# Reading an antibody interface through its mutations

The target is a TIGR03757 family integrating conjugative element protein from Pseudomonadota. Its binding site is largely helical, mixing hydrophobic side chains with charged and polar ones.

Target sequence: MLVVTDSRHPVQAPAGVRIIELDQATRIEVELAAHLPADPQQAAALVRQRLHDGGEALQRRIGHAYQGVADAWGLGIAKIPAVVVDRRYVVYGEPDVPRAVARINAYRSTQP

The binder is an antibody Fv, with a heavy chain (HC) and a light chain (LC).

Starting design: VH: QVQLQQPGAELVKPGASVKLSCKASGYTFSHYNIHWVKQRPGHGLEWIGEIMLVFGLANYNEKIQKKATLTADKSSSTAFMQLSSLTSEDSAVYYCARAFKYPYMDVWGAGTTVTVSS VL: DILLTQSPAILSVSPGERVSFSCRASQSVSNDLHWYQQRTNGSPRLLIKYASRLESGIPSRFSGSGSGTDFTLSINSVESEDIANYYCQQSRSSPYTFGSGTKLEIK

Predicted starting complex, target first:
């Protein structure tokens, strides 16, 4: 199960639920580009230093952010927030994740 | 399939310039950096520089004589390296390679062999 | 520049043997060291990133270890397709540098 949203569409999800925030990549890029010097070589060096200083935590944030965009595209997500179960069942526009899951489960129990 | 496509060979005269291309396919070009690496027999692999497409920044090897200018065209998913004032020392294989955000290269082009001869 | 010294220059082994490739840095690179394979007439191929992390699609017979200044690439059972040059590369500081390479040959 996973949830697709962004920072402007908060959701109410249990702990451990995977949440993809589609704007996370842009937020990371803004952090890395903050207050860059005018000289391009010095600007590039500062971005490299910030990437290095962020360590494994930043590596994971970056990986999660870009993989999340790719995963949302692969699932054909049309709107946010979206609650996705088994990569197949989707509820849009329900920020209460337990409620969205209940709707999916009710739908599935009526299928052949 | 992720690919970086480079022309196989360029023959150029001393003193001339050449613009090498690196056409990317199978991934989102603007999310990755493109590095350029020179390989000459007896001199190993030498990092020339990178272009960080997200930020529009090029970062060059400052320990060697600057010969290269790195550019990219996002609309054609193509990176370029222009080499100027060529001498026989510039005869080499030139690779383009992509890297995500950190400077290790996960996909390499086949390389362009540049031959500088009179 | 951070100098990467690879030894030996040539390794000759029989199929199925375990081999190890050494890379030493002139100063600490922490775990910012990566390994590449280059077959004859081929381009480099990433094997190991951050000293020990196997790249997706690389056979599990490849492994890496080390940190700081001393690094090892290992193949636990050499196959004929492993004939190549192997290079280490540091990403700790610009300019990023490569080792001189170790050639793997099959006896």
């Amino acid at each position: 199960m996973l949830v697709v949203t962004d920072s402007r569409h908060p959701v109410q999800a249990p702990a451990g639920v995977r949440i993809i925030e589609l704007d996370q990549a842009t937020r990371i890029e803004v952090e890395l580009a903050a207050h860059l010097p005018a000289d391009p070589q010095q600007a590039a060096a500062l971005v490299r230093q910030r990437l290095h200083d962020g360590g494994e935590a930043l590596q994971r944030r970056i990986g999660h952010a870009y993989q999340g965009v790719a995963d949302a595209w692969g699932l054909g997500i049309a709107k946010i927030p979206a609650v996705v179960v088994d990569r197949r069942y989707v509820v849009y526009g329900e920020p209460d994740v337990p409620r969205a899951v209940a709707r999916i489960n009710a739908y599935r129990s009526t299928q052949p | 399939q992720v690919q970086l496509q480079q022309p196989g060979a360029e023959l150029v005269k001393p003193g001339a310039s050449v613009k090498l291309s690196c056409k990317a396919s199978g991934y989102t070009f603007s999310h990755y950096n493109i590095h350029w690496v020179k390989q000459r027999p007896g001199h190993g692999l030498e990092w020339i520089g990178e272009i960080m497409l997200v930020f529009g920044l090029a970062n060059y090897n400052e320990k060697i004589q600057k010969k290269a200018t790195l550019t990219a065209d996002k609309s054609s998913s193509t990176a370029f390296m222009q080499l100027s004032s060529l001498t026989s020392e510039d005869s080499a294989v030139y690779y383009c390679a992509r890297a995500f955000k950190y400077p290790y290269m996960d996909v390499w082009g086949a390389g362009t062999t540049v031959t500088v001869s009179s | 520049d951070i100098l990467l010294t690879q030894s030996p220059a040539i390794l000759s082994v029989s199929p199925g043997e375990r081999v190890s490739f050494s890379c030493r840095a002139s100063q600490s690179v922490s775990n910012d060291l990566h390994w590449y394979q280059q077959r004859t007439n081929g381009s480099p191929r990433l094997l190991i990133k951050y000293a020990s992390r196997l790249e997706s699609g690389i056979p599990s017979r490849f492994s890496g270890s080390g940190s700081g200044t001393d690094f090892t690439l290992s193949i636990n059972s050499v196959e004929s397709e492993d004939i190549a040059n192997y290079y280490c590369q540091q990403s700790r500081s610009s300019p990023y540098t490569f080792g001189s390479g170790t050639k793997l040959e099959i006896k």

Numbering runs sequentially along each chain, and residues without HC or LC belong to the target. All structures and effects on binding here come from computation, not laboratory measurement.

At the start, HC CDR-H2 lies against the target from Glu29 to Val47, CDR-H3 reaches from Arg48 to Tyr66, and HC Glu50 forms a salt bridge with Arg48. Each candidate is compared with the parent, the best design so far.

## Candidate 1

Consider HC leucine 57 to proline with LC arginine 53 to isoleucine. Does the pair raise, lower, or preserve predicted binding?

Result: It lowers it sharply. HC Pro57 keeps leucine's contacts with Pro40, Ala43 and Ala44, but LC position 53 loses its faint touch on Gln59, and HC Glu62 its hydrogen bond to Gln41. Proline may strain the loop, though neither mutation is tested alone.

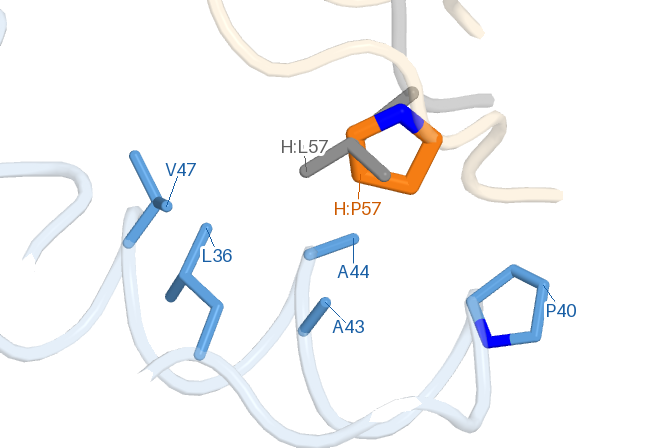
HC leucine 57 to proline near Pro40, Ala43 and Ala44, with the old side chain gray, the new orange and target residues blue. Each close-up shows one of several predicted models, with close polar atoms joined by dashes; the text goes by what most predictions agree on, which may be fewer bonds.

## Candidate 2

Good or bad for predicted binding: HC proline 103 to tyrosine?

Result: Very bad. This CDR-H3 position leaves Arg48 for Gln59. LC Tyr96 picks up Arg48, but HC Asn59, Tyr60 and Glu62 lose their hydrogen bonds to Gln41, suggesting that the binder shifts without proline's compact, rigid ring.

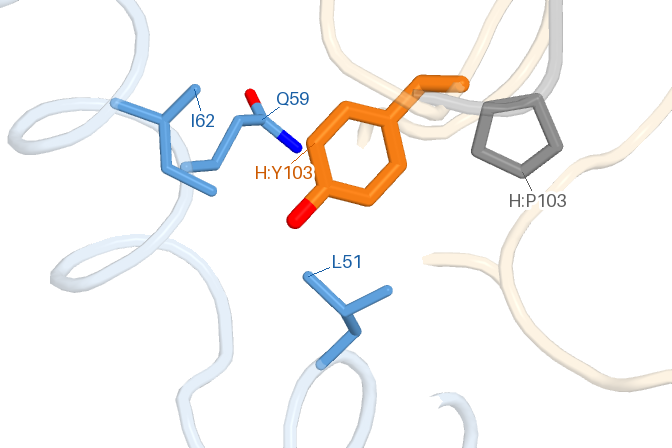
HC proline 103 to tyrosine near Gln59, with the old binder laid onto the new pose.

## Candidate 3

Is HC lysine 101 to glycine expected to increase affinity?

Result: Yes, an increase is expected, and this becomes the parent. Lysine's contacts with Ile62 and Tyr66 go, but the backbone keeps its hydrogen bond to Arg48 and adds one to Gln59. Next door, HC Phe100 reaches Gly63 and HC Tyr102 reaches His52. A charged side chain may suit these hydrophobic surroundings poorly.

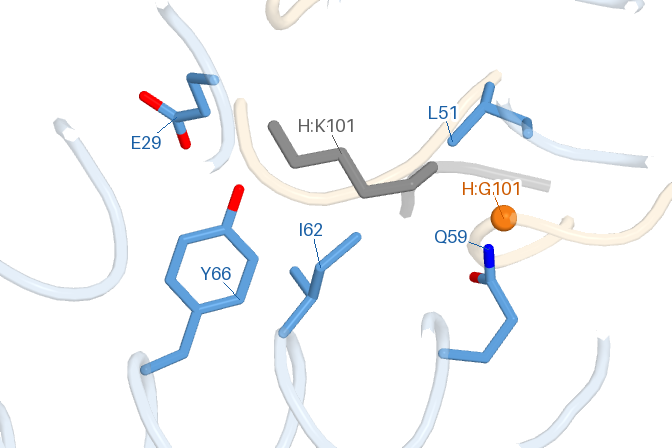
HC lysine 101 to glycine near Gln59, Ile62 and Tyr66.

## Candidate 4

Does HC phenylalanine 55 to tyrosine, with HC leucine 57 to serine, reduce predicted binding?

Result: Yes, severely, and the binder cannot be placed reliably. In the parent, HC Phe55 rests against Glu29, Leu32, Ala33 and Val47, and HC Leu57 against Ala43 and Ala44. Both mutations bring hydroxyls to a mostly nonpolar surface, so either could be responsible.

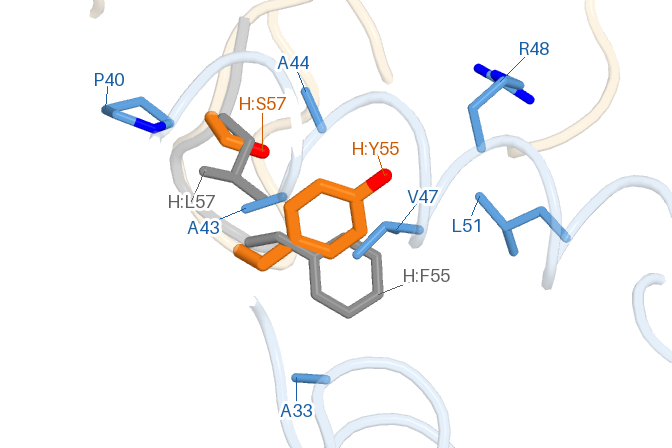
HC phenylalanine 55 to tyrosine and leucine 57 to serine near Ala33, Ala43 and Val47, laid onto the parent's pose.

## Candidate 5

Would HC glycine 101 to alanine hurt the binder's modelled grip?

Result: Yes, it would weaken it. The backbone bond to Arg48 survives while that to Gln59 goes, and HC Tyr102 moves from His52 to Leu51. Perhaps a methyl group costs glycine's flexibility without adding useful contact.

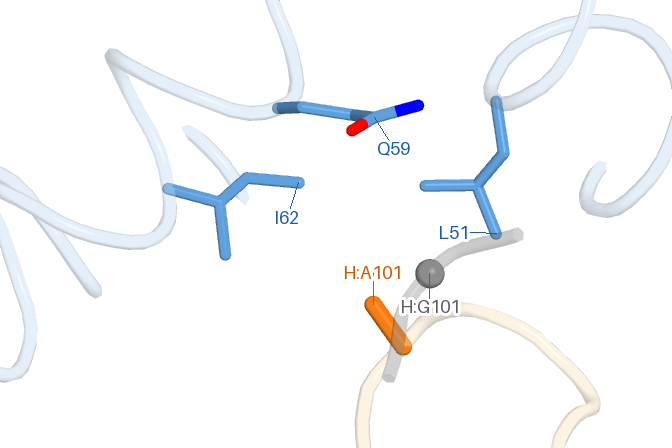
HC glycine 101 to alanine near Leu51, Gln59 and Ile62.

## Candidate 6

Consider HC histidine 31 to phenylalanine. Does it raise, lower, or preserve predicted binding?

Result: It lowers it. Either ring at this CDR-H1 position lies against Tyr66, and LC Asp32 and Arg92 even gain contact with His52. The contacts do not explain the decline.

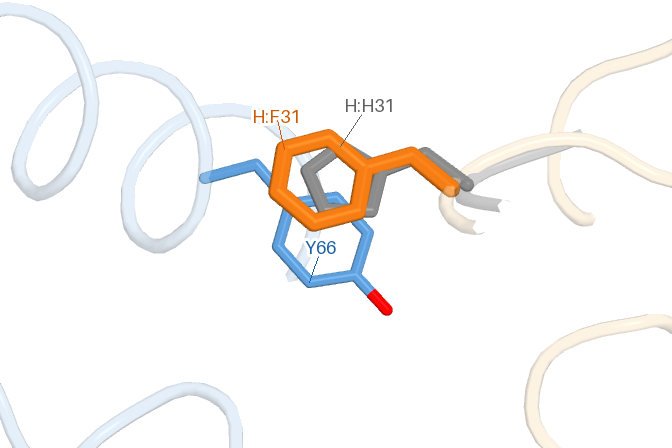
HC histidine 31 to phenylalanine beside Tyr66.

## Candidate 7

Good or bad for predicted binding: LC tyrosine 50 to serine?

Result: Neither, so the parent stays. The shorter side chain in CDR-L2 no longer reaches Glu56, which suggests that this contact contributes little.

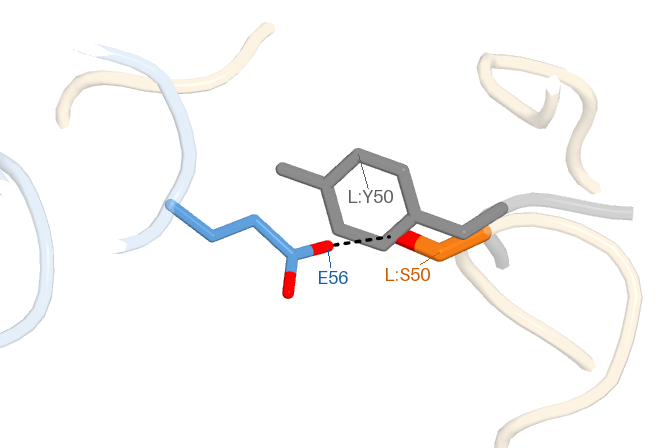
LC tyrosine 50 to serine beside Glu56.

## Candidate 8

Is LC tyrosine 96 to aspartate expected to increase affinity?

Result: No, little change is expected. In CDR-L3, a hydrogen bond to Arg48 becomes a salt bridge, but HC Gly101 loses its backbone bonds to Arg48 and Gln59. Gains and losses may cancel.

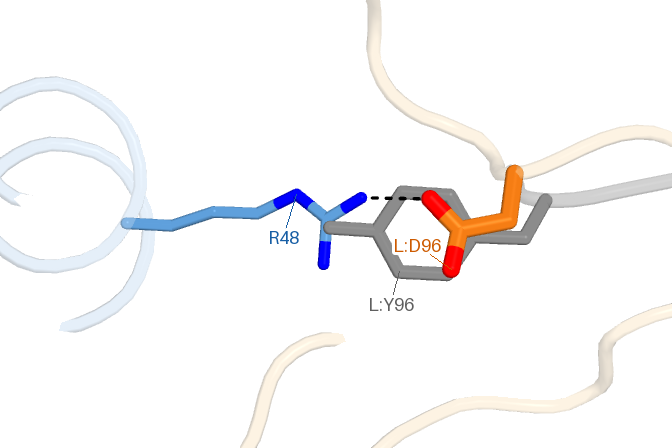
LC tyrosine 96 to aspartate beside Arg48.

## Candidate 9

Does HC leucine 57 to arginine, with HC tyrosine 102 to tryptophan, reduce predicted binding?

Result: Yes, greatly, leaving no dependable model of the complex. Arginine brings charge where leucine meets Ala43 and Ala44, and tryptophan brings bulk where tyrosine meets His52 and Gln59. Their effects cannot be separated.

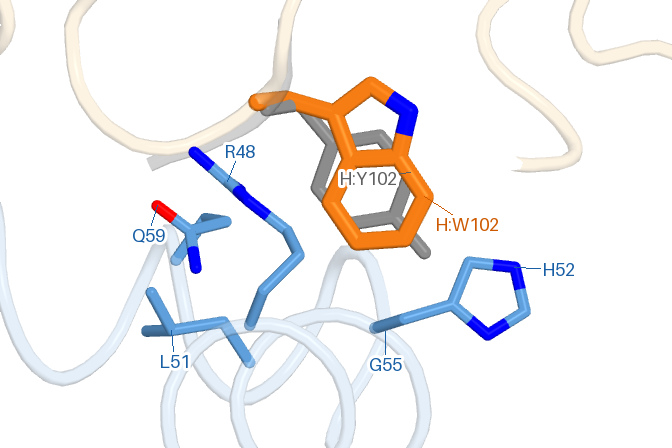
HC tyrosine 102 to tryptophan near His52 and Gln59, laid onto the parent's pose.

## Candidate 10

Would HC histidine 31 to leucine hurt the modelled grip?

Result: Yes, it would weaken it badly. Leucine still touches Tyr66, but HC Gly101 loses its backbone bond to Gln59. Since phenylalanine also falls short, histidine's combination of polarity and a flat ring may matter.

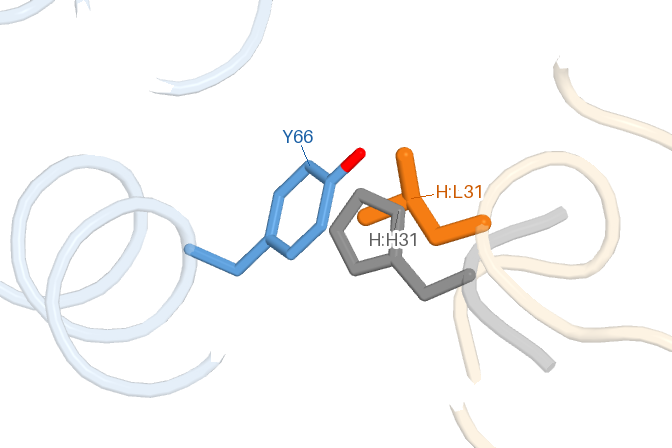
HC histidine 31 to leucine beside Tyr66.

## Candidate 11

Consider HC phenylalanine 55 to tryptophan with HC tyrosine 102 to leucine. Does the pair raise, lower, or preserve predicted binding?

Result: It raises it, and both mutations enter the parent. HC Trp55 trades Ala33 for Leu51 and hydrogen-bonds to the backbone of Glu29, which phenylalanine's ring cannot do. HC Leu102 leaves His52 for Gly55 and Glu56. Its backbone bonds to Gln59 as HC Gly101 lets go, and HC Tyr104 bonds there too. The credit belongs to the pair.

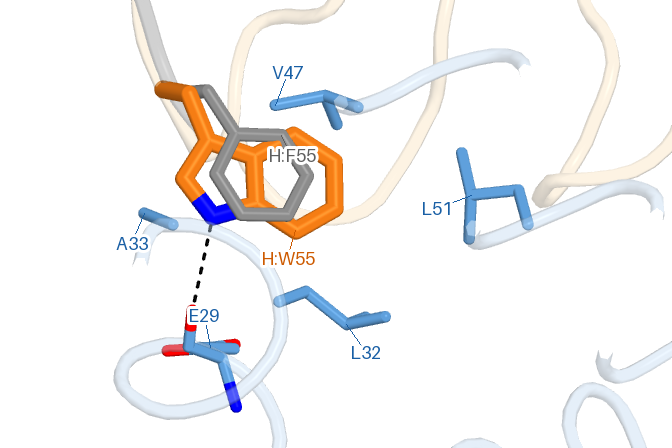
HC phenylalanine 55 to tryptophan near Glu29, Leu32, Val47 and Leu51.

## Candidate 12

Good or bad for predicted binding: LC serine 91 to glycine?

Result: Neither, and the parent is kept. Both residues only graze His52 from CDR-L3, so the serine probably contributes little.

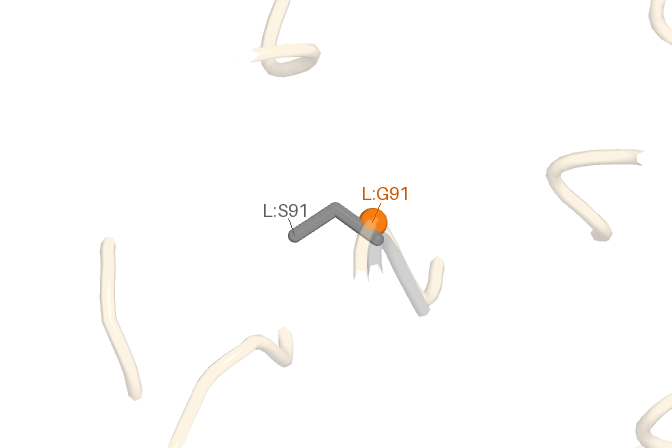
LC serine 91 to glycine, with no target residue near enough to draw.

## Candidate 13

Is HC glutamate 50 to alanine expected to increase affinity?

Result: No, a large decrease is expected, and the binder's position becomes uncertain. Alanine cannot form glutamate's salt bridge with Arg48, so this CDR-H2 charge probably anchors the complex.

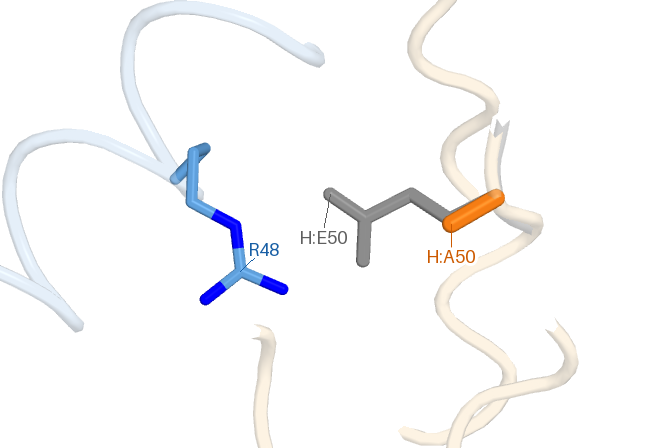
HC glutamate 50 to alanine beside Arg48, laid onto the parent's pose.

## Candidate 14

Does HC phenylalanine 100 to valine reduce predicted binding?

Result: Yes, greatly. Phenylalanine spans Gln59, Ile62, Gly63 and Tyr66. Valine keeps Tyr66 and makes a backbone bond to Gln59, but loses Ile62 and Gly63. A broad ring likely covers this helix face better than a short, branched side chain.

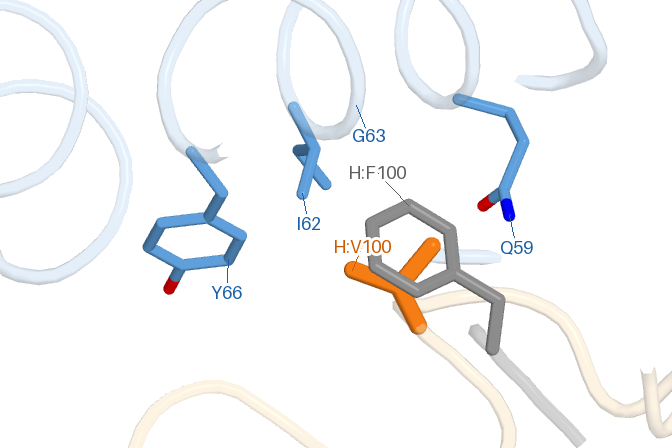
HC phenylalanine 100 to valine near Gln59, Ile62, Gly63 and Tyr66.

## Candidate 15

Would HC glycine 101 to tryptophan hurt the modelled grip?

Result: No, it would improve it, and this becomes the parent. Glycine offers only a backbone bond to Arg48. Tryptophan keeps that, regains the bond to Gln59, and nestles among Ile28, Glu29, Leu32, Leu51, Leu58 and Ile62. It appears to fill a hydrophobic pocket for which alanine is too short and lysine too polar.

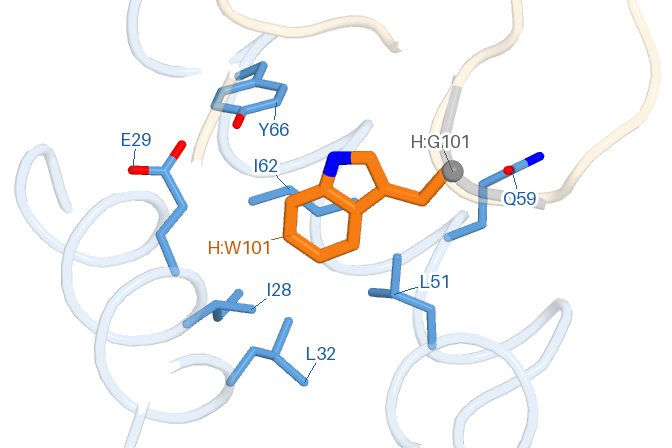
HC glycine 101 to tryptophan among Ile28, Leu32, Leu51 and Ile62.

## Candidate 16

Consider HC asparagine 59 to leucine. Does it raise, lower, or preserve predicted binding?

Result: It preserves it, and the parent stays. Leucine keeps this CDR-H2 position's contact with Ala44 and adds Ala45 and Arg48, without evident benefit.

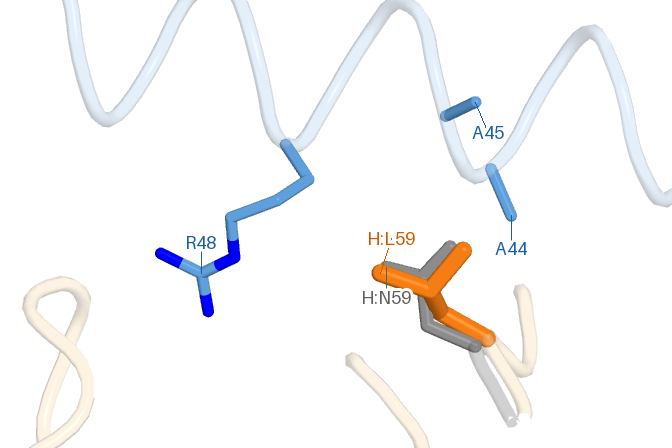
HC asparagine 59 to leucine near Ala44, Ala45 and Arg48.

## Candidate 17

Good or bad for predicted binding: HC asparagine 59 to histidine?

Result: Neither, so the parent is retained. Contact moves from Ala44 to Arg48. With asparagine, leucine and histidine faring alike, the position seems tolerant.

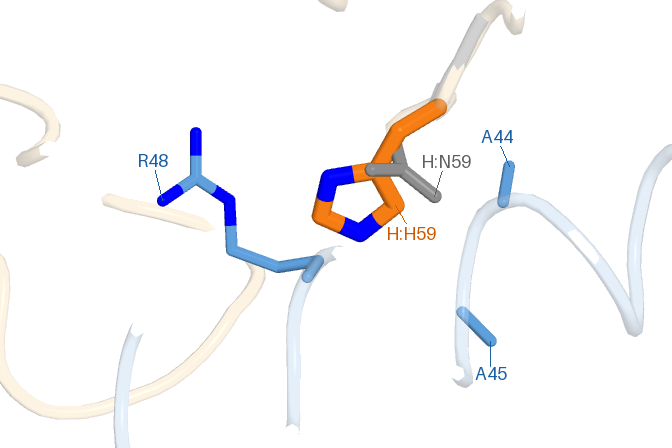
HC asparagine 59 to histidine near Ala44, Ala45 and Arg48.

## What does this target want?

The best design is candidate 15, which differs from the start by HC Trp55, Trp101 and Leu102. It is predicted to bind far better, with a confidently modelled interface.

Final design: VH: QVQLQQPGAELVKPGASVKLSCKASGYTFSHYNIHWVKQRPGHGLEWIGEIMLVWGLANYNEKIQKKATLTADKSSSTAFMQLSSLTSEDSAVYYCARAFWLPYMDVWGAGTTVTVSS VL: DILLTQSPAILSVSPGERVSFSCRASQSVSNDLHWYQQRTNGSPRLLIKYASRLESGIPSRFSGSGSGTDFTLSINSVESEDIANYYCQQSRSSPYTFGSGTKLEIK

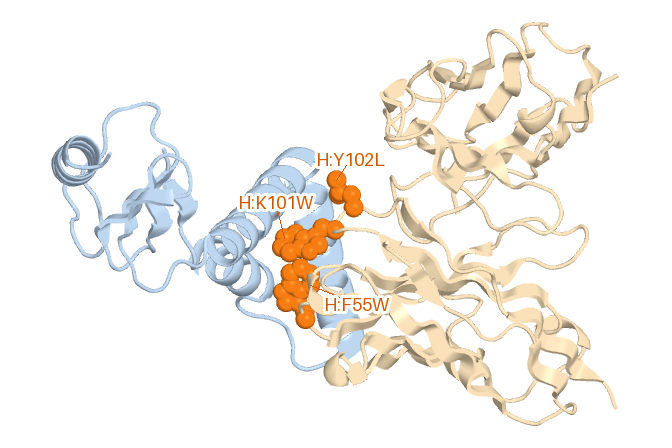
The final complex, with the target pale blue, the binder pale orange and side chains that differ from the start as orange spheres.

The predictions favor an interface carried by the heavy chain: tryptophan at HC 101 in the pocket around Leu32, Leu51 and Ile62, a broad aromatic ring at HC 100 across Ile62 and Tyr66, and glutamate at HC 50 facing Arg48. They also favor HC Trp55 and Leu102 as a pair, histidine at HC 31 and proline at HC 103. HC 59 and LC 50, 91 and 96 tolerate the mutations tried.

The same predictions argue against removing the charge at HC 50, shrinking HC 100, putting tyrosine at HC 103, or making HC 31 purely hydrophobic. Leucine remains the cautious choice at HC 57, since every replacement fares badly, though always alongside another mutation.